How can a small protein grip a surface where oily side chains lie among charged ones? The target here, a tail assembly chaperone, poses that problem at a mostly helical site, where tyrosine, leucine, methionine and valine share space with acids, bases and a histidine. Covering nonpolar surface generally pays, but taking water away from a charge is costly unless a partner is supplied.

The target sequence is: MIKAVLKDYALAEVDESGDIVSVPEKTFIQPFVTARYTYRALEIHADATDEEFGKTERDVMDEMMTLVLDIFKGQFTFDDILDGVQSDELFDWLRDIMDQVMVKDKKKAQLKKKAEAAQK

The starting binder, a 63-residue minibinder, is: MSEIERLRRELARLRRIRRAYIRALESGNIDGDEQDELEDLLEVVDDFIAEVRAALRRAERRQ

In silico complex, binder last:
């Protein structure tokens, strides 16, 4: 299951001091993760990790955006992301969704390592 | 594109990902949490490689 949360900063509640008290949120769910999404996520992650690939941060973000929009099958749009995530948080927001796509397979790998160690 | 050619291309992509993770692990520029993550993802990539290699062997037997 993959979850994405978008905020509506236009409807944020502020207190008398001007501090934000609450921001309305909308949660989107993709209950089904396919191996193809995991493969695409791994490829993007590898590109971001390896200095020798020469991809810019913009290129990586564009690939992340495309993948996230594909995963959620039009539940939200490119514009919804740009309006619902602060600019200094966008990369981390995209990365969190990418990590969710990979987490199931990471945990499976951890369990395999523990099982193999227990048998030896 | 033939099934064999497709599988070989997919295998090449997975090996590229594997090499990227190995280079990152060898660089020494990552913290312990990121190192643990990359090691787990390396296992995932190796599992995918094994699946594609098995599929490639099956496709080659059909020729």
């Amino acid at each position: 299951m993959i979850k994405a949360v978008l905020k509506d900063y236009a409807l944020a509640e502020v207190d008398e001091s001007g501090d934000i008290v609450s921001v309305p949120e909308k949660t989107f769910i993709q209950p089904f993760v396919t191996a193809r999404y995991t493969y695409r996520a791994l490829e993007i992650h590898a590109d971001a990790t390896d200095e020798e690939f020469g991809k810019t941060e913009r290129d990586v973000m564009d690939e992340m955006m495309t993948l996230v929009l594909d995963i959620f099958k039009g539940q939200f749009t490119f514009d919804d992301i740009l309006d619902g995530v602060q600019s200094d948080e966008l990369f981390d927001w995209l990365r969190d969704i990418m990590d969710q796509v990979m987490v199931k397979d990471k945990k499976k790998a951890q369990l395999k390592k523990k099982a193999e160690a227990a048998q030896k | 594109m033939s099934e064999i050619e497709r599988l070989r291309r997919e295998l090449a992509r997975l090996r590229r990902i594997r090499r990227a993770y190995i280079r990152a692990l060898e660089s020494g520029n990552i913290d312990g949490d990121e190192q643990d993550e990359l090691e787990d993802l390396l296992e995932v990539v190796d599992d995918f490689i094994a699946e594609v290699r098995a599929a490639l062997r099956r496709a080659e037997r059909r020729q």

All structures and outcomes described here are predictions from a model, and none has been checked by experiment.

At the start, the binder's first helix lays Ile17 and Tyr21 against the target's Leu42 and Ala46, while its Arg16 and Arg23 pair with target acids. The second helix brings Leu41, Val45 and Phe48 onto that same target leucine. Every replacement is made in the binder, always on the current lead, meaning the best design so far.

What happens with methionine in place of Arg13, valine in place of Arg16 and threonine in place of Ala20? The set is predicted to be tolerated, ranking about the same, and the starting design remains the lead. The binder sits differently, however. Its position 16 loses the salt bridge to the target's Asp47, while positions 13 and 20 leave the target's Tyr39, Ala46 and Asp50 for Lys26, Phe28 and Ile29. Similar rankings can hide different arrangements.

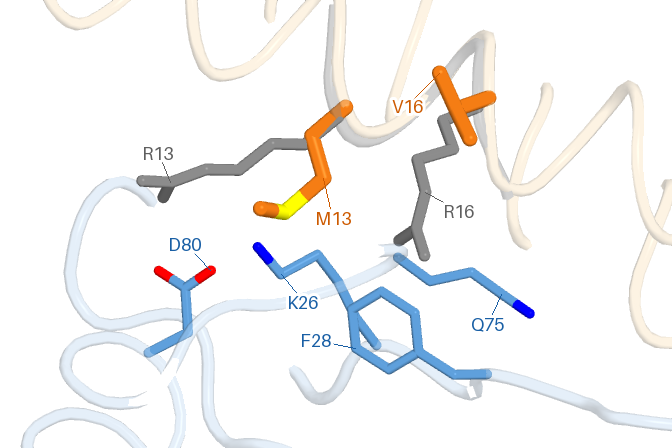
Methionine and valine replace Arg13 and Arg16 near target Lys26 and Phe28, with the old binder overlaid on the new pose, old side chains gray, new ones orange and target residues blue. Throughout, dashed lines are the polar contacts of just the one model drawn; the text counts only contacts that most of the models share.

How does arginine in place of Ala24 fare? It ranks about level with the current lead and is not kept. Alanine only grazes the target's Thr49, whereas the longer arginine rests against it. Arginine gains no salt bridge, which may be why the added contact makes little difference.

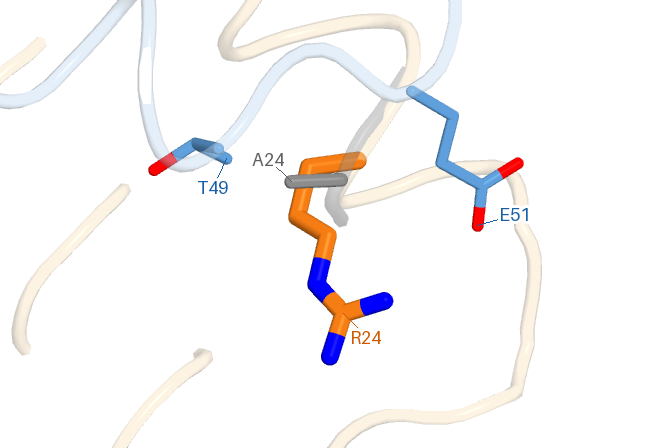
Arginine replaces Ala24 near target Thr49 and Glu51.

What about leucine in place of Arg23? The calculation strongly disfavors it. Arginine forms salt bridges with Asp50 and Glu52 in a target loop, and with leucine the binder cannot be placed reliably. Leucine has no charge to offer those acids, so the pairing probably helps anchor this version of the binder.

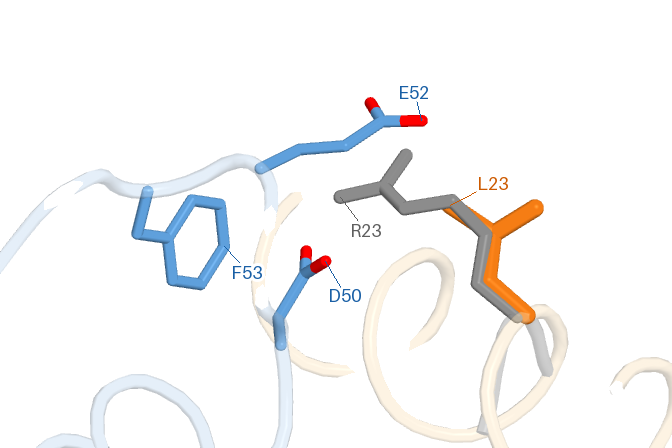
Leucine replaces Arg23, overlaid on the earlier pose beside target Asp50, Glu52 and Phe53.

What follows from phenylalanine in place of Tyr21 together with leucine in place of Glu37? The pair is predicted to be advantageous, and this design becomes the current lead. Phenylalanine gives up tyrosine's hydrogen bonds but still lies against the target's Leu42, His45 and Ala46. Leucine makes only light contacts and loses a salt bridge to the target's Lys106, but it removes a negative charge from beside the target's Asp99, plausibly easing repulsion. The binder also shifts and trades several polar contacts, its Glu34 now reaching the target's His45 and Arg95. Neither replacement can be credited alone.

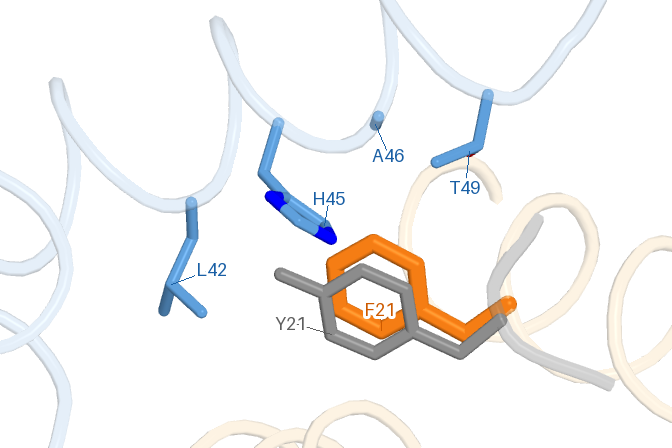
Phenylalanine replaces Tyr21 beside target Leu42, His45 and Ala46.

Where does a design rank with methionine in place of Ala20 and leucine in place of Phe48? It ranks far lower and is set aside. In the lead, the small alanine fits against the target's Ala46 and Asp50, and the ring covers the target's Ala35, Thr38 and Leu42. The new design has no dependable predicted arrangement, so crowding at the first position and lost coverage at the second both remain possible causes.

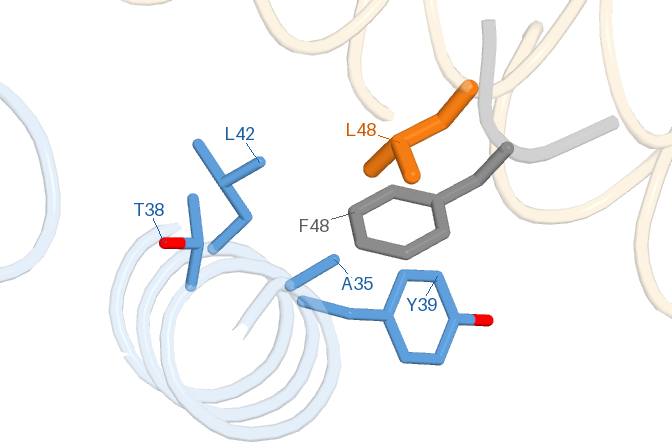
Leucine replaces Phe48 near target Ala35, Thr38 and Leu42.

What does lysine in place of Glu34 do? It is predicted to be severely damaging. Glutamate makes a hydrogen bond with the target's His45 and a salt bridge with its Arg95, whereas the lysine design finds no convincing position. Reversing the charge likely turns attraction to that arginine into repulsion.

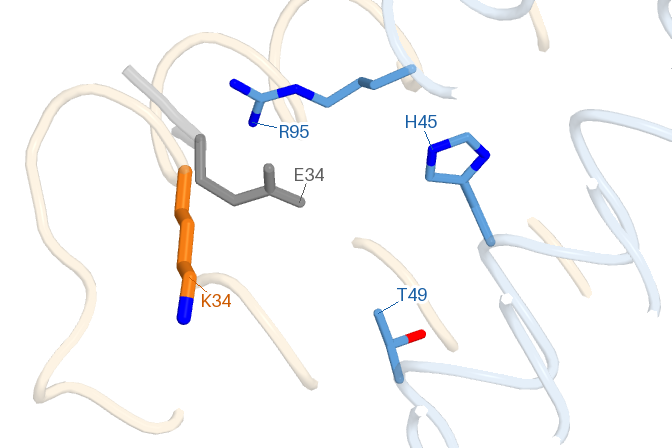
Lysine replaces Glu34 near target His45 and Arg95.

How does the calculation treat arginine in place of Leu14, lysine in place of Leu41 and leucine in place of Val45? It heavily disfavors the combination. In the lead, Leu14 rests on the target's Tyr39, and the other two both meet the target's Leu42. After the replacements, the binder's placement is uncertain. Putting charges against nonpolar surface is a plausible cause, though the added bulk at binder position 45 could contribute.

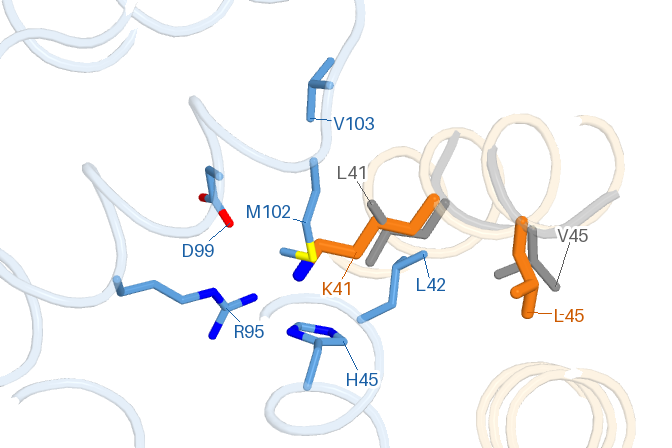
Lysine and leucine replace Leu41 and Val45, overlaid on the earlier pose near target Leu42, His45 and Met102.

What comes of glycine in place of Arg13, lysine in place of Asn29 and asparagine in place of Leu38? This design ranks lower, so the lead stands. Glycine loses arginine's salt bridge to the target's Glu43 and most of its contact with Tyr39. The lysine gains a salt bridge to the target's Glu51, and the asparagine forms a hydrogen bond to the target's His45, while the binder's Glu34 loses its own bond to that histidine. New polar contacts do not guarantee a gain, and the responsible replacement cannot be singled out here.

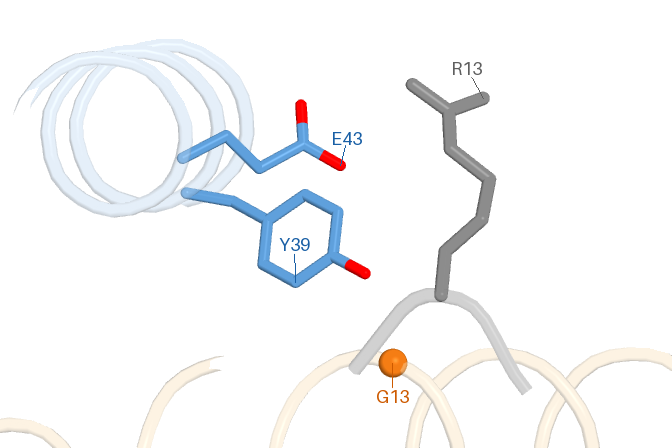
Glycine replaces Arg13 near target Tyr39 and Glu43.

What is the effect of alanine in place of Leu41? It is favored by the calculation and carried forward. Leucine contacts the target's Leu42, His45 and Met102, whereas alanine merely brushes Leu42. Meanwhile the binder's Leu37 settles against the target's Met102, suggesting that a smaller side chain lets its neighbor one turn away fit more closely.

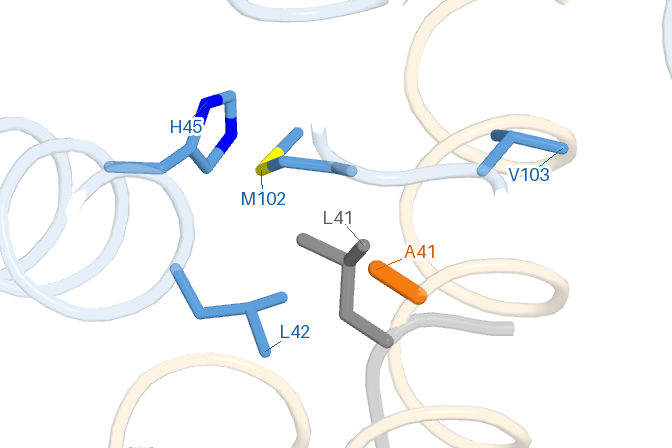
Alanine replaces Leu41 near target Leu42, His45 and Met102.

And lysine in place of Leu37? The design ranks far below the current lead. Leucine lies against the target's Asp99, Met102 and Val103. Lysine keeps only Asp99, with which it forms a salt bridge, and the binder's Glu34 loses its hydrogen bond to the target's His45. The nonpolar contact appears to be worth more here than a charge pair.

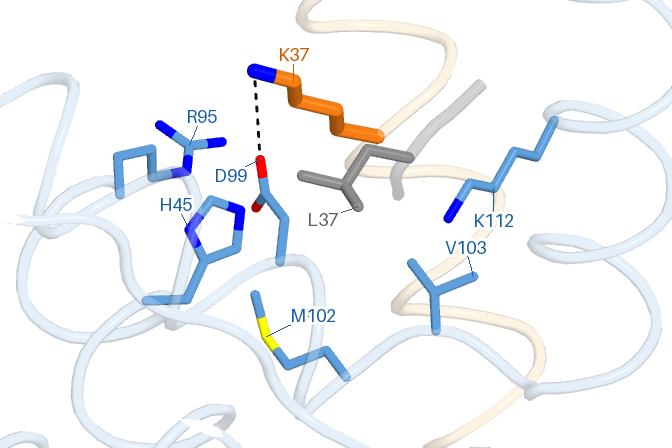
Lysine replaces Leu37 near target Asp99, Met102 and Val103.

How does glycine in place of Arg13 fare by itself? It is predicted to be advantageous and joins the lead. By this stage arginine only skims the target's Tyr39 and Glu43, and glycine keeps a faint contact with that tyrosine. There is little to lose, but the contacts do not explain the gain, especially as glycine usually destabilizes helices. A replacement from a lower-ranking combination can behave differently alone on a new lead.

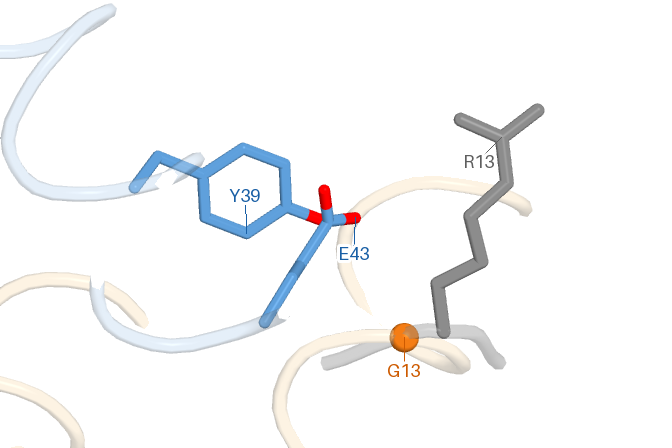
Glycine stands in place of Arg13 beside target Tyr39 and Glu43.

What happens with methionine in place of Arg16 and alanine in place of Leu37? The pair is predicted to be highly damaging, and no trustworthy complex emerges. Methionine cannot reproduce arginine's salt bridge to the target's Asp47, and alanine is probably too short to span the target's Asp99, Met102 and Val103 as leucine does. Either loss, or both, could account for the result.

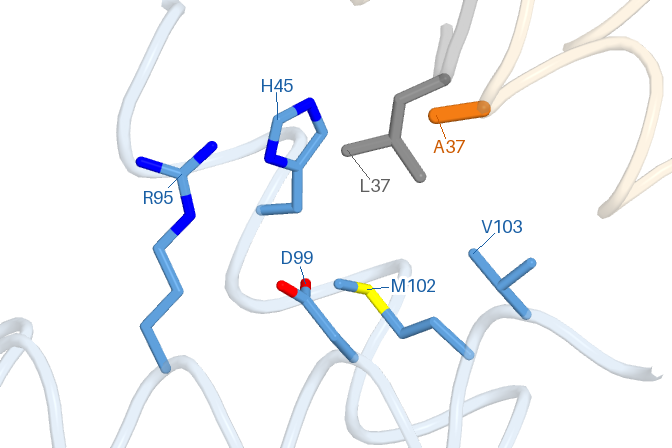
Alanine replaces Leu37 near target Asp99, Met102 and Val103.

What about methionine in place of Glu10 with alanine in place of Asp40? They are predicted to be tolerated, leaving the ranking much the same, and are not adopted. Binder position 10 still hardly reaches the target's Tyr39, and alanine meets the target's Val103 and Lys106 as aspartate does. A new salt bridge from the binder's Asp47 to that lysine brings no evident net benefit.

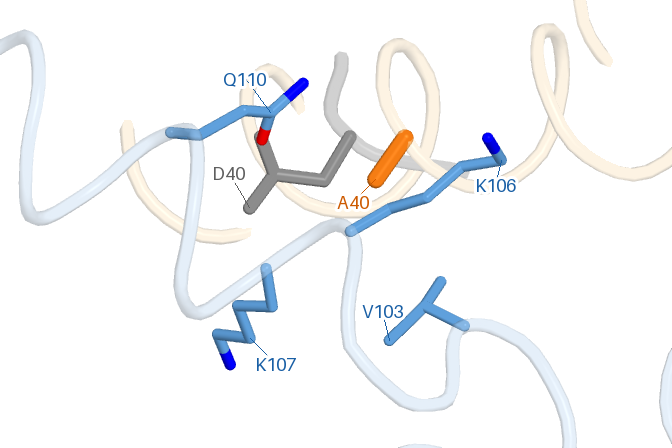
Alanine replaces Asp40 near target Val103 and Lys106.

Where does methionine in place of Phe48 leave the design? It ranks about the same, and the lead is unchanged. The ring's contacts with the target's Ala35, Thr38 and Leu42 give way to methionine's contact with Tyr39, and the binder's Arg16 gains a salt bridge to the target's Glu43. One set of contacts seems to substitute for the other.

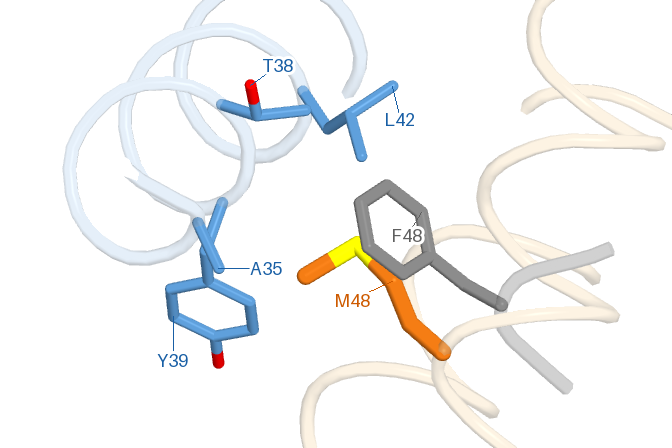
Methionine replaces Phe48 near target Ala35, Thr38, Tyr39 and Leu42.

What if methionine in place of Phe48 comes with valine in place of Ala20 and alanine in place of Gln35? This design ranks higher and becomes the current lead. Valine keeps alanine's contacts with the target's Ala46 and Asp50 and adds Thr49, while methionine again lies on the target's Tyr39. Binder position 35 has no lasting contact before or after. The binder's Arg23 loses its salt bridges, but its Arg16 picks up the target's Asp50. Since methionine alone is neutral, valine's wider reach is an attractive explanation, although no design isolates it.

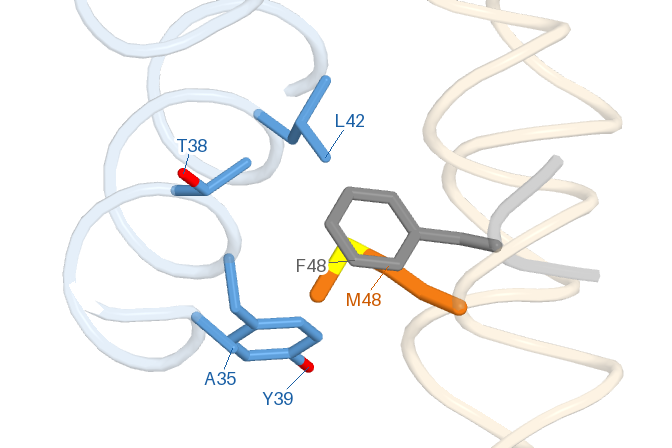
Methionine stands in place of Phe48 beside target Thr38, Tyr39 and Leu42.

How do glutamate in place of Phe21 and glutamine in place of Asp47 fare? They are disfavored by the calculation. Glutamate makes a hydrogen bond to the target's His45 but gives up the ring's coverage of Leu42, His45 and Ala46, and the binder's Leu37 slips off the target's Met102. Binder position 47 makes no steady contact in either form, so losing the ring is the likelier cause.

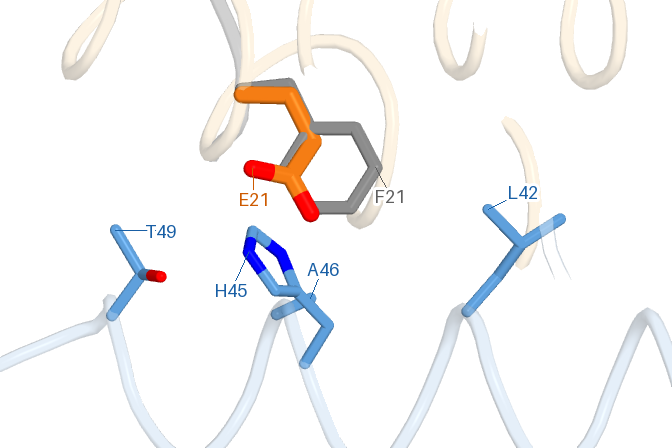
Glutamate replaces Phe21 near target Leu42, His45 and Ala46.

What results from glutamate in place of Leu37 and isoleucine in place of Asp40? The design ranks far lower. Isoleucine touches the target's Val103 just as aspartate does. Glutamate forms a salt bridge with the target's Arg95 but abandons leucine's contacts with Asp99, Met102 and Val103, and the binder's Glu34 loses its hydrogen bond to the target's His45. The resemblance to the lysine result at position 37 points toward the lost leucine.

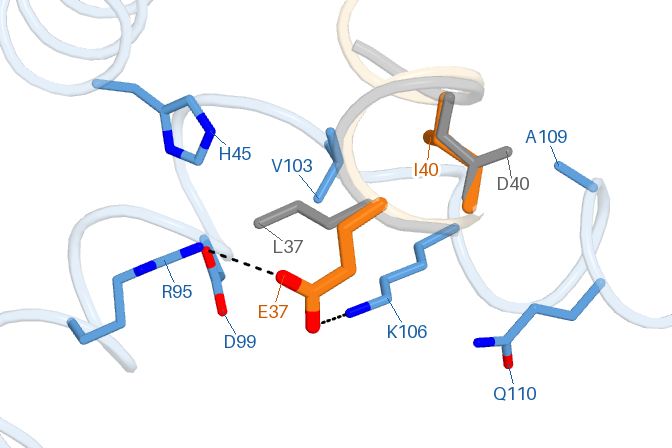
Glutamate and isoleucine replace Leu37 and Asp40 near target Arg95, Asp99 and Val103.

The best design overall carries Gly13, Val20, Phe21, Ala35, Leu37, Ala41 and Met48. It ranks far above the start, and its interface is predicted with confidence.

Its sequence is: MSEIERLRRELAGLRRIRRVFIRALESGNIDGDEADLLEDALEVVDDMIAEVRAALRRAERRQ

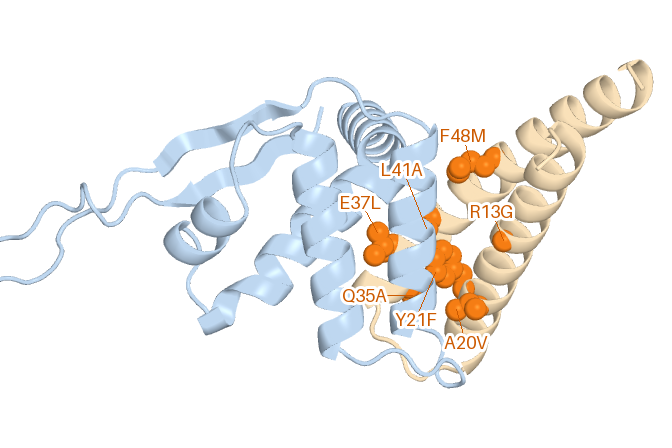
The whole final complex has the target in pale blue and the binder in pale orange, with side chains that differ from the start as orange spheres.

Against this target, the predictions favor a nonpolar center bordered by matched charges. On the binder's first helix, Leu14, Ile17, a compact Val20 and an aromatic Phe21 cover the target from Tyr39 to Asp50. On the second, Val45 meets the target's Leu42, position 48 accepts phenylalanine or methionine, and a leucine at 37 reaches the target's Met102 and Val103, apparently helped by a small residue at 41. At the borders, the predictions favor an acid at binder position 34 for the target's His45 and Arg95, and an arginine facing the acids around the target's Asp50, a role that Arg16 fills in the best design.

The changes to avoid are reversing the charge at binder position 34, removing Arg23 while it holds the acidic loop, and trading nonpolar contact for charge, most clearly at position 37 and probably at 21, even when a new salt bridge or hydrogen bond comes with the trade.